# Substitutions in a minibinder against a Spo0A C-terminal domain protein

The target was the sporulation initiation factor Spo0A C-terminal domain-containing protein from Lachnospiraceae.

Target sequence: MVNTKIIADLPMELGIKRTYKGYFFLIAALELAITDQKNLLYMSKSIFPVIASRYDTTYSCIERNIRTAINAYWNSPDHREKLLAMSPYPLQKAPSVTAFIDILYWHLKNQEGGSLY

Starting binder: MSEEEKMSEIFQEFLARMYKKMNKADEDLDEEEVEKIIYEVFQEMVAEGEDPEMVREAAKLLMEIFRKMFEAEEEEESQ

Predicted starting complex, target first:
Amino acid sequence: MVNTKIIADLPMELGIKRTYKGYFFLIAALELAITDQKNLLYMSKSIFPVIASRYDTTYSCIERNIRTAINAYWNSPDHREKLLAMSPYPLQKAPSVTAFIDILYWHLKNQEGGSLY
Amino acid sequence: MSEEEKMSEIFQEFLARMYKKMNKADEDLDEEEVEKIIYEVFQEMVAEGEDPEMVREAAKLLMEIFRKMFEAEEEEESQ
């Protein structure tokens, strides 16, 4: 099982440092996806509503803050290479919130399970 | 519930409390102010009956995270 420290460290390793709100929401989403076995296919129906309830906020606030963090990261070329290496597909522009979380989720799951072989 | 699952739930609750306190400030917080908030949340969760060792681990992790965030901000200003 991917532990809490690994989940919390990944966005910092990528260089997502600019806003604590986007960072908190991103960690919360990854924690729910990994530890609660929630499927990323149900992001808007299961993960974001749980975060909204816990944080006394809204879906749009969560999505906006994560997107702001992604855009800040993408416009900082020093760290873009790390995300490109994690992604199973080419990225021509900043990924959507869902795509970004999906990339990080599978990166974390692959570290837990090791190589495919 | 496994210990890893319990630790995850404690950390998620710690984060949510941190967010609410920091969001109420509605201002940029310095490192000392964030550390005070971490201590407040630690005391609240322990007083409510959560496992002190697990709450302490969550607090330590958040201290490290915010330390790194403030270090990154200083580096940007010097460049």

All structures and binding effects described here were predicted by computation, and none was measured experimentally.

## Round 1: Leu15→His/Leu61→Tyr/Lys68→His

Binder Leu15 rested on target Phe24 and Ile27, and Leu61 on target Thr4 and Lys5, while Lys68 grazed target Asp9 and Met12. Predicted binding was far weaker, and the starting design remained the current lead. No reliable pose emerged, so a poor match between polar histidine and the hydrophobic patch was only one possible cause.

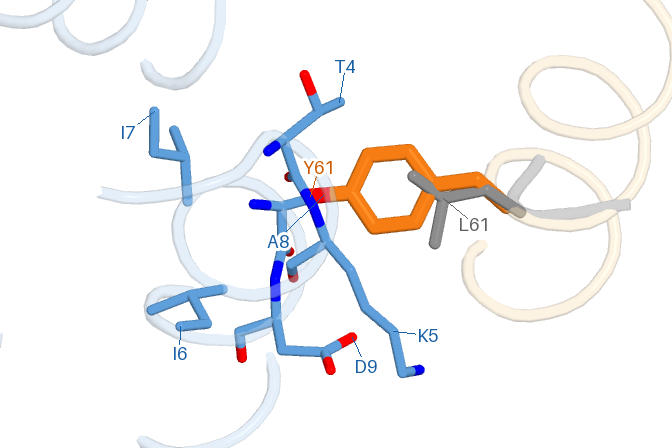
Leu61→Tyr overlaid on the earlier pose near target Thr4 and Lys5, with the old side chain gray, the new one orange and target residues blue. Only one of the repeated predictions is pictured each time, with dashes for its possible hydrogen bonds; the text goes by what most predictions agree on, which may be fewer bonds.

## Round 2: Phe11→Met

Binder Phe11 lay against target Thr4 and Ala8. The substitution was predicted to destabilize the complex and was dropped. Methionine reached only Thr4, suggesting that a flexible chain covered this surface less well than the ring.

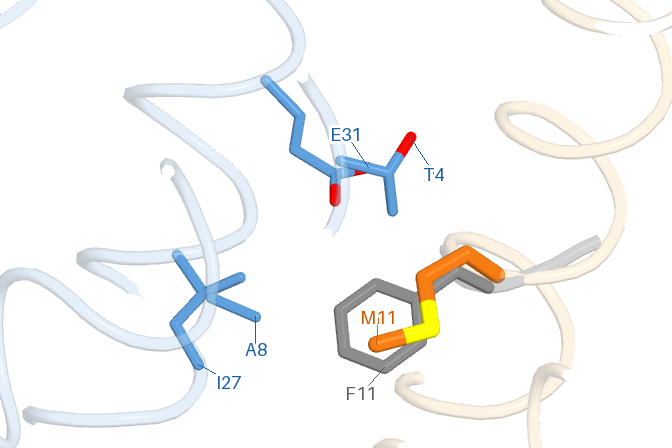
Phe11→Met beside target Thr4, Ala8, Ile27 and Glu31.

## Round 3: Ser8→Tyr

Binder Ser8 hydrogen-bonded to target Glu31 and Thr35. Predicted binding was essentially unchanged, and serine stayed. Tyrosine traded both bonds for packing against Glu31, while binder Glu9 gained a salt bridge to target Arg54, so gains and losses may have cancelled.

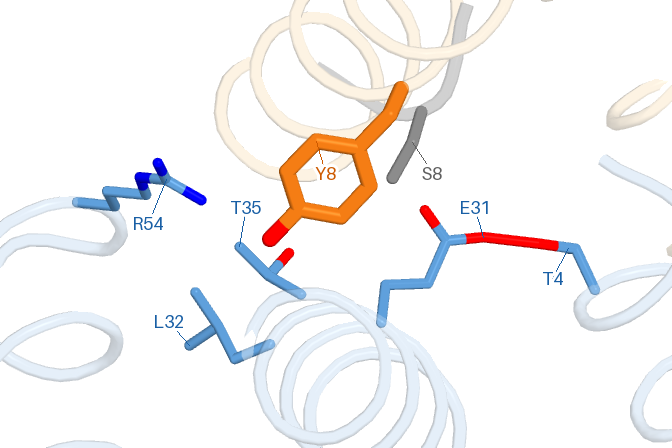
Ser8→Tyr near target Glu31, Thr35 and Arg54.

## Round 4: Leu61→Ile

Binder Leu61 touched target Thr4 and Lys5. Isoleucine was predicted to stabilize the complex, and this design became the current lead. Ile61 kept the Lys5 contact, and neighboring binder Leu62 now met target Phe24. The β-branched side chain may have seated the binder's third helix better.

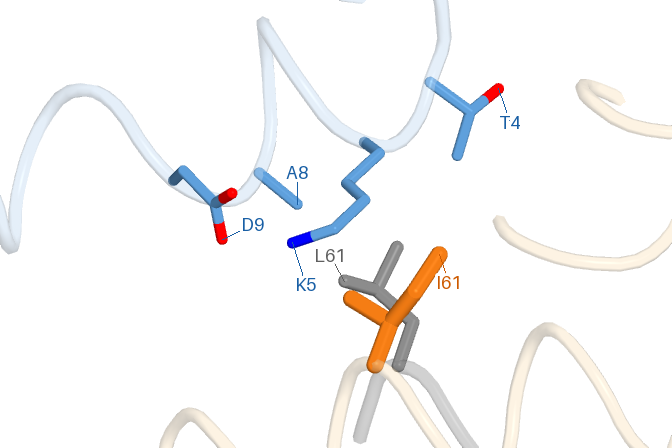
Leu61→Ile beside target Thr4, Lys5, Ala8 and Asp9.

## Round 5: Ala16→Val/Glu64→Leu/Phe66→Met

Binder Ala16 sat against target Arg54 and Tyr55, Glu64 skimmed target Lys5, and Phe66 met target Tyr20 and Phe24. The variant was set aside with weaker predicted binding. In a shifted pose, Val16 kept alanine's partners, Leu64 reached target Thr4, and Met66 retained only Phe24. Crowding by valine or lost aromatic packing could have contributed.

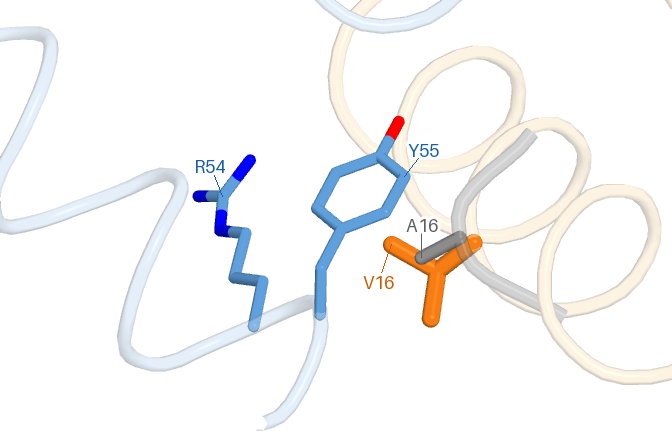
Ala16→Val against target Arg54 and Tyr55.

## Round 6: Ala16→Val/Asn23→Glu/Glu64→Leu

The same substitutions at binder positions 16 and 64 accompanied one at Asn23, which hydrogen-bonded to target Lys21. They were predicted to destabilize the complex and were not kept. Glu23 formed a salt bridge with Lys21, but the pose moved and binder Phe11 again lost target Ala8. This cast suspicion on Val16 or Leu64 without separating them.

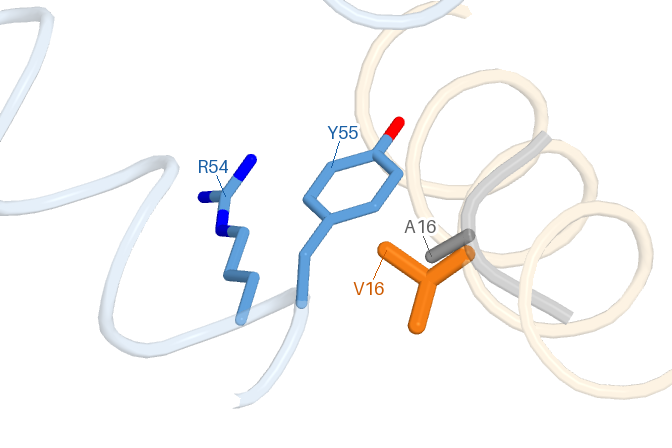
Ala16→Val with target Arg54 and Tyr55 alongside.

## Round 7: Phe11→Tyr/Asp26→Ser/Ile61→Gln

Binder Phe11 covered target Thr4 and Ala8, Ile61 touched target Lys5, and Asp26, in a binder loop, had no lasting partner. Predicted binding weakened sharply, leaving the current lead in place. The binder shifted, with Tyr11 on target Ile27 and Glu31 and Gln61 on target Met1 and Thr4. The added hydroxyl may have displaced the ring, though it was not tested alone.

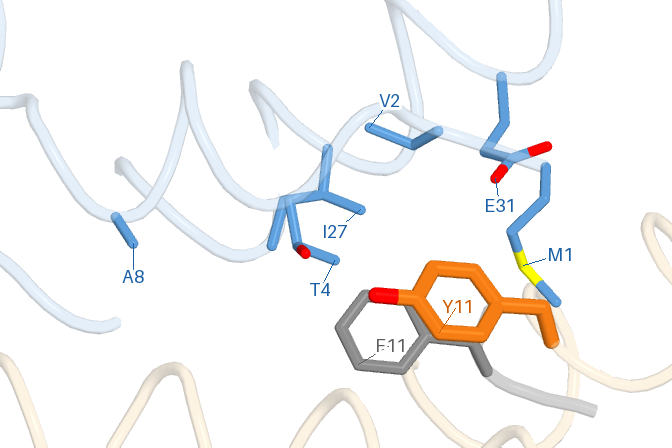
Phe11→Tyr among target Thr4, Ala8, Ile27 and Glu31.

## Round 8: Met69→Gln

Binder Met69 nestled among target Met12, Lys17, Tyr20 and Tyr23. Glutamine gave weaker predicted binding, so the current lead stood. It touched target Met12 and Arg18 and hydrogen-bonded to the Arg18 backbone, but left both tyrosines. In this setting, the bond apparently did not repay the lost packing.

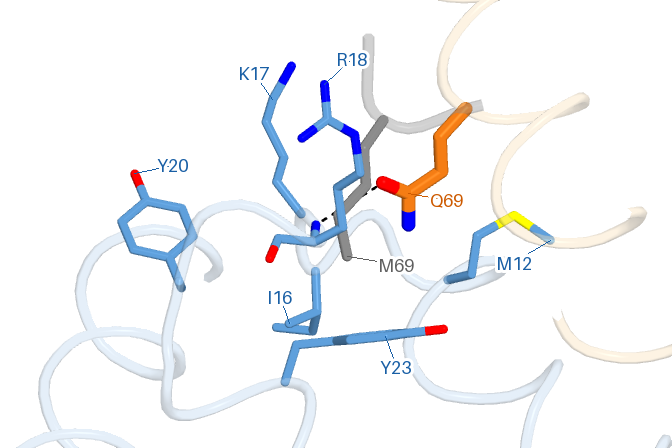
Met69→Gln among target Met12, Arg18, Tyr20 and Tyr23.

## Round 9: Met18→Leu/Val34→Thr/Met69→Gln

Binder Met18 touched target Phe24, Val34 made no steady contact, and Met69 occupied the site by target Met12 and Tyr23. Together the substitutions were predicted to stabilize the complex, and all were carried forward.

Gln69 now hydrogen-bonded to target Tyr23 and to both the backbone and side chain of target Arg18, while leaning on Met12 and Lys17. Neither Leu18 nor Thr34 steadily touched the target, yet one or both reversed the result of round 8. They perhaps acted indirectly, letting glutamine's amide find enough partners to offset leaving water.

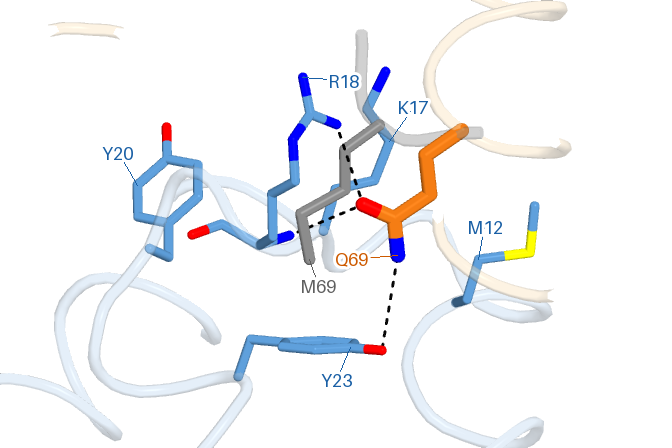
Met69→Gln beside target Met12, Lys17, Arg18 and Tyr23.

## Round 10: Glu4→Met/Glu57→Lys/Ile61→Gln

Binder Glu4 lay on target Met1 and Ile61 on target Lys5, while Glu57 had no regular partner. Predicted binding was stronger, making this the current lead. Met4 settled against target Val2 and Tyr117, Gln61 hydrogen-bonded to target Thr4, and Lys57 remained unengaged. Binder Gln12 also exchanged its hydrogen bonds to target Asp36 and Arg54 for ones to Glu31 and the Ala28 backbone. Both hydrophobic and polar contacts plausibly helped, but no substitution was isolated.

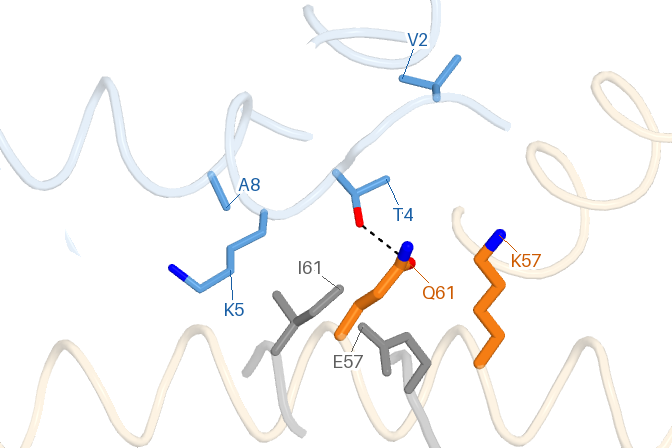
Ile61→Gln/Glu57→Lys shown with target Val2, Thr4, Lys5 and Ala8.

## Round 11: Glu73→Tyr

Binder Glu73 formed salt bridges with target Lys17 and Arg18. Tyrosine was predicted to destabilize the complex greatly and was discarded. It merely brushed target Leu14, and the lost charge pairing with this basic loop was the likely cost.

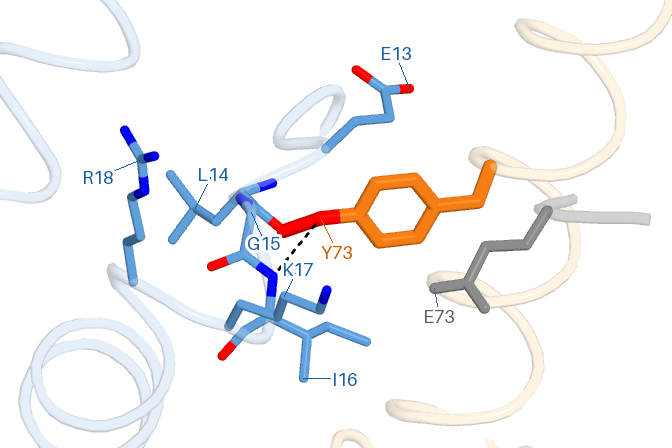
Glu73→Tyr near target Leu14, Lys17 and Arg18.

## Round 12: Ala16→Val/Gln69→Gly/Phe70→His

Binder Ala16 adjoined target Arg54 and Tyr55, Gln69 bonded to target Arg18 and Tyr23, and Phe70 leaned on that same arginine. With much weaker predicted binding, the variant was dropped. Val16 kept alanine's contacts, but Gly69 and His70 hardly reached the target, which probably loosened the hold on the Arg18 loop.

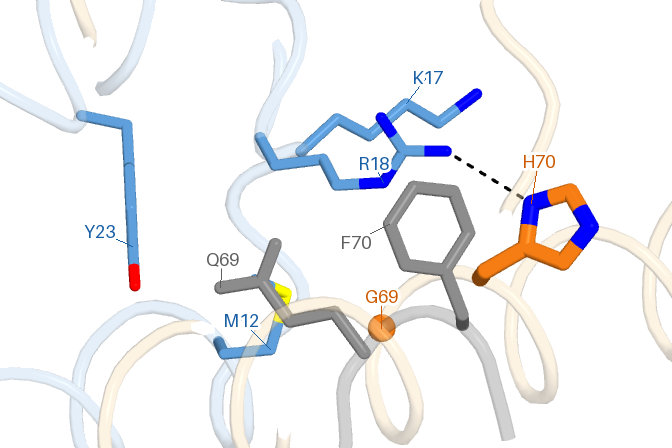
Gln69→Gly/Phe70→His near target Met12, Lys17, Arg18 and Tyr23.

## Round 13: Phe11→His/Gln12→Glu/Glu64→Lys

Binder Phe11 contacted target Thr4 and Glu31, Gln12 bonded to target Ala28 and Glu31, and Glu64 grazed target Lys5. The set was predicted to destabilize the complex severely and was not adopted. No dependable pose was found, although chemistry suggested repulsion between binder Glu12 and target Glu31 as one cause.

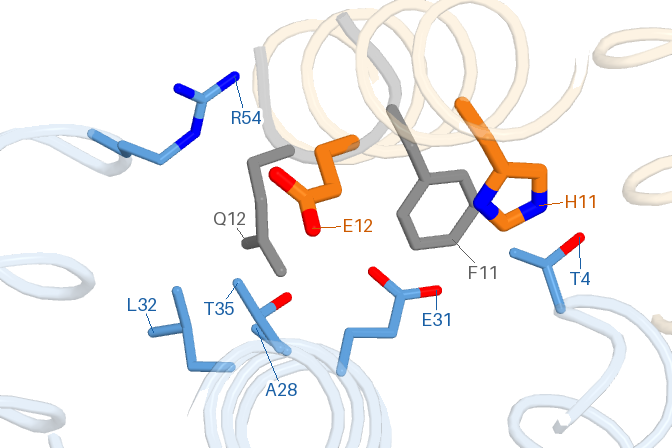
Gln12→Glu/Phe11→His near target Thr4, Ala28, Glu31 and Arg54.

## Round 14: Glu9→Arg/Leu15→Tyr/Glu73→Ala

Binder Glu9 paired with target Arg54, and Glu73 with target Lys17 and Arg18, while Leu15 fitted against target Phe24, Ile27 and Ala28. Predicted binding fell steeply, and the current lead held. No trustworthy pose was available to explain this, but lost salt bridges and an oversized ring at position 15 were both plausible reasons.

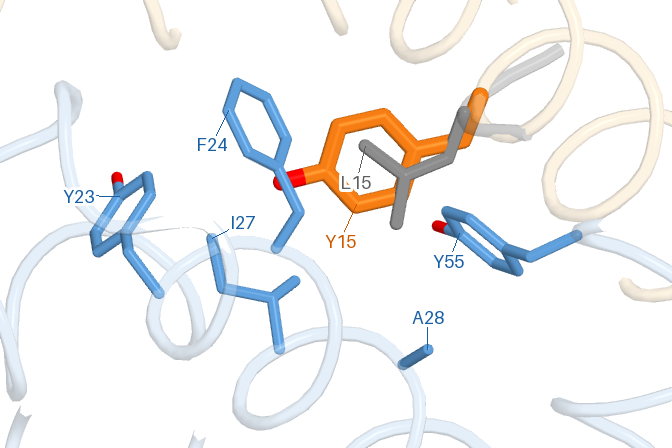
Leu15→Tyr beside target Phe24, Ile27 and Ala28.

## Round 15: Met4→His/Glu13→Met/Phe70→Leu

Binder Met4 touched target Val2 and Tyr117, Glu13 skimmed target Arg54, and Phe70 rested on target Arg18. These substitutions left predicted binding far weaker and were dropped. His4 only brushed target Met1, and neither Met13 nor Leu70 held a contact, suggesting that both ends of the interface had loosened.

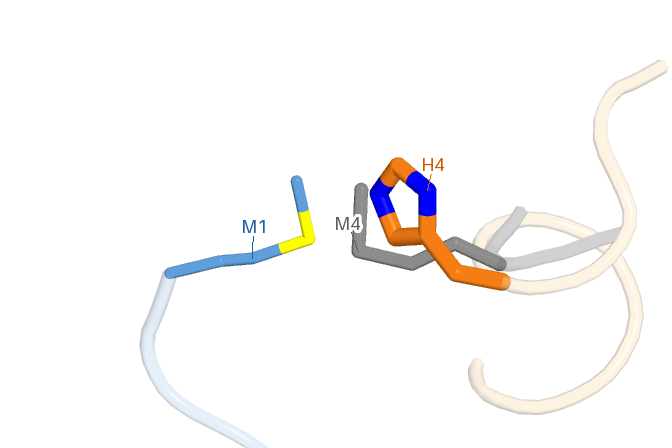
Met4→His near target Met1, with the old binder overlaid on the new pose.

## Round 16: Glu73→Ser

Binder Glu73 bridged target Lys17 and Arg18. Serine was predicted to destabilize the complex strongly, so glutamate stayed. Ser73 scarcely reached either residue. Since small serine and bulky tyrosine both fared poorly, the position probably needed a negative charge with enough reach.

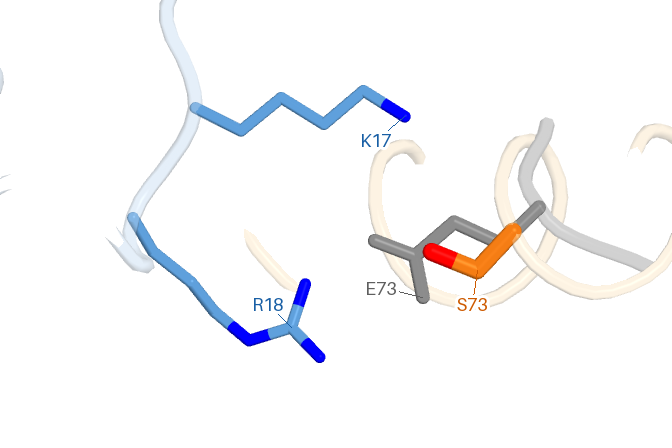
Glu73→Ser beside target Lys17 and Arg18.

## The final design

The best design came from round 10, with far stronger predicted binding than the start and a confidently modelled interface. It carried Glu4→Met/Met18→Leu/Val34→Thr/Glu57→Lys/Leu61→Gln/Met69→Gln.

Final binder: MSEMEKMSEIFQEFLARLYKKMNKADEDLDEEETEKIIYEVFQEMVAEGEDPEMVRKAAKQLMEIFRKQFEAEEEEESQ

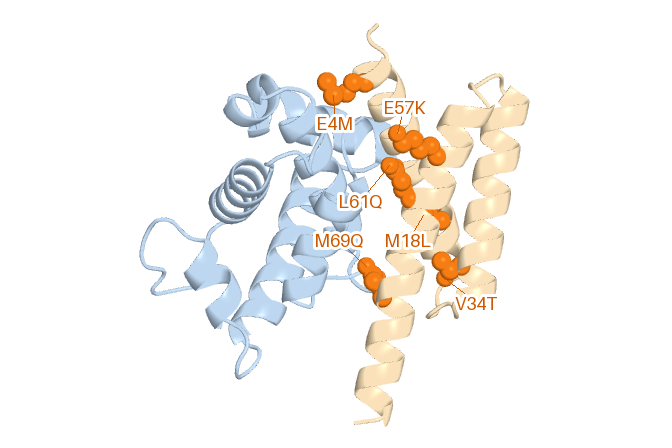
The final complex, with the target pale blue, the binder pale orange and side chains that differ from the start as orange spheres.

## What this target wants from a binder

Along the binder's first helix, the predictions favored an aromatic Phe11 by target Thr4, an aliphatic Leu15 on target Phe24 and Ile27, a neutral Gln12 bonding to target Glu31, a small Ala16 and a hydrophobic Met4. Of these, only Phe11 was tested alone. Binder Tyr19 also lay among the target's aromatic residues but was never varied.

On the third helix, they favored a grip on the target's Lys17–Arg18 loop, most clearly through acidic Glu73, with aromatic Phe70 nearby. Hydrogen-bonding glutamines at binder positions 61 and 69 were favored only in certain combinations.

The predictions argued against removing the charge at binder position 73 or replacing the ring at 11. More tentatively, since other substitutions came along, they disfavored polar rings at 15, an acid at 12, valine at 16 and glycine at 69.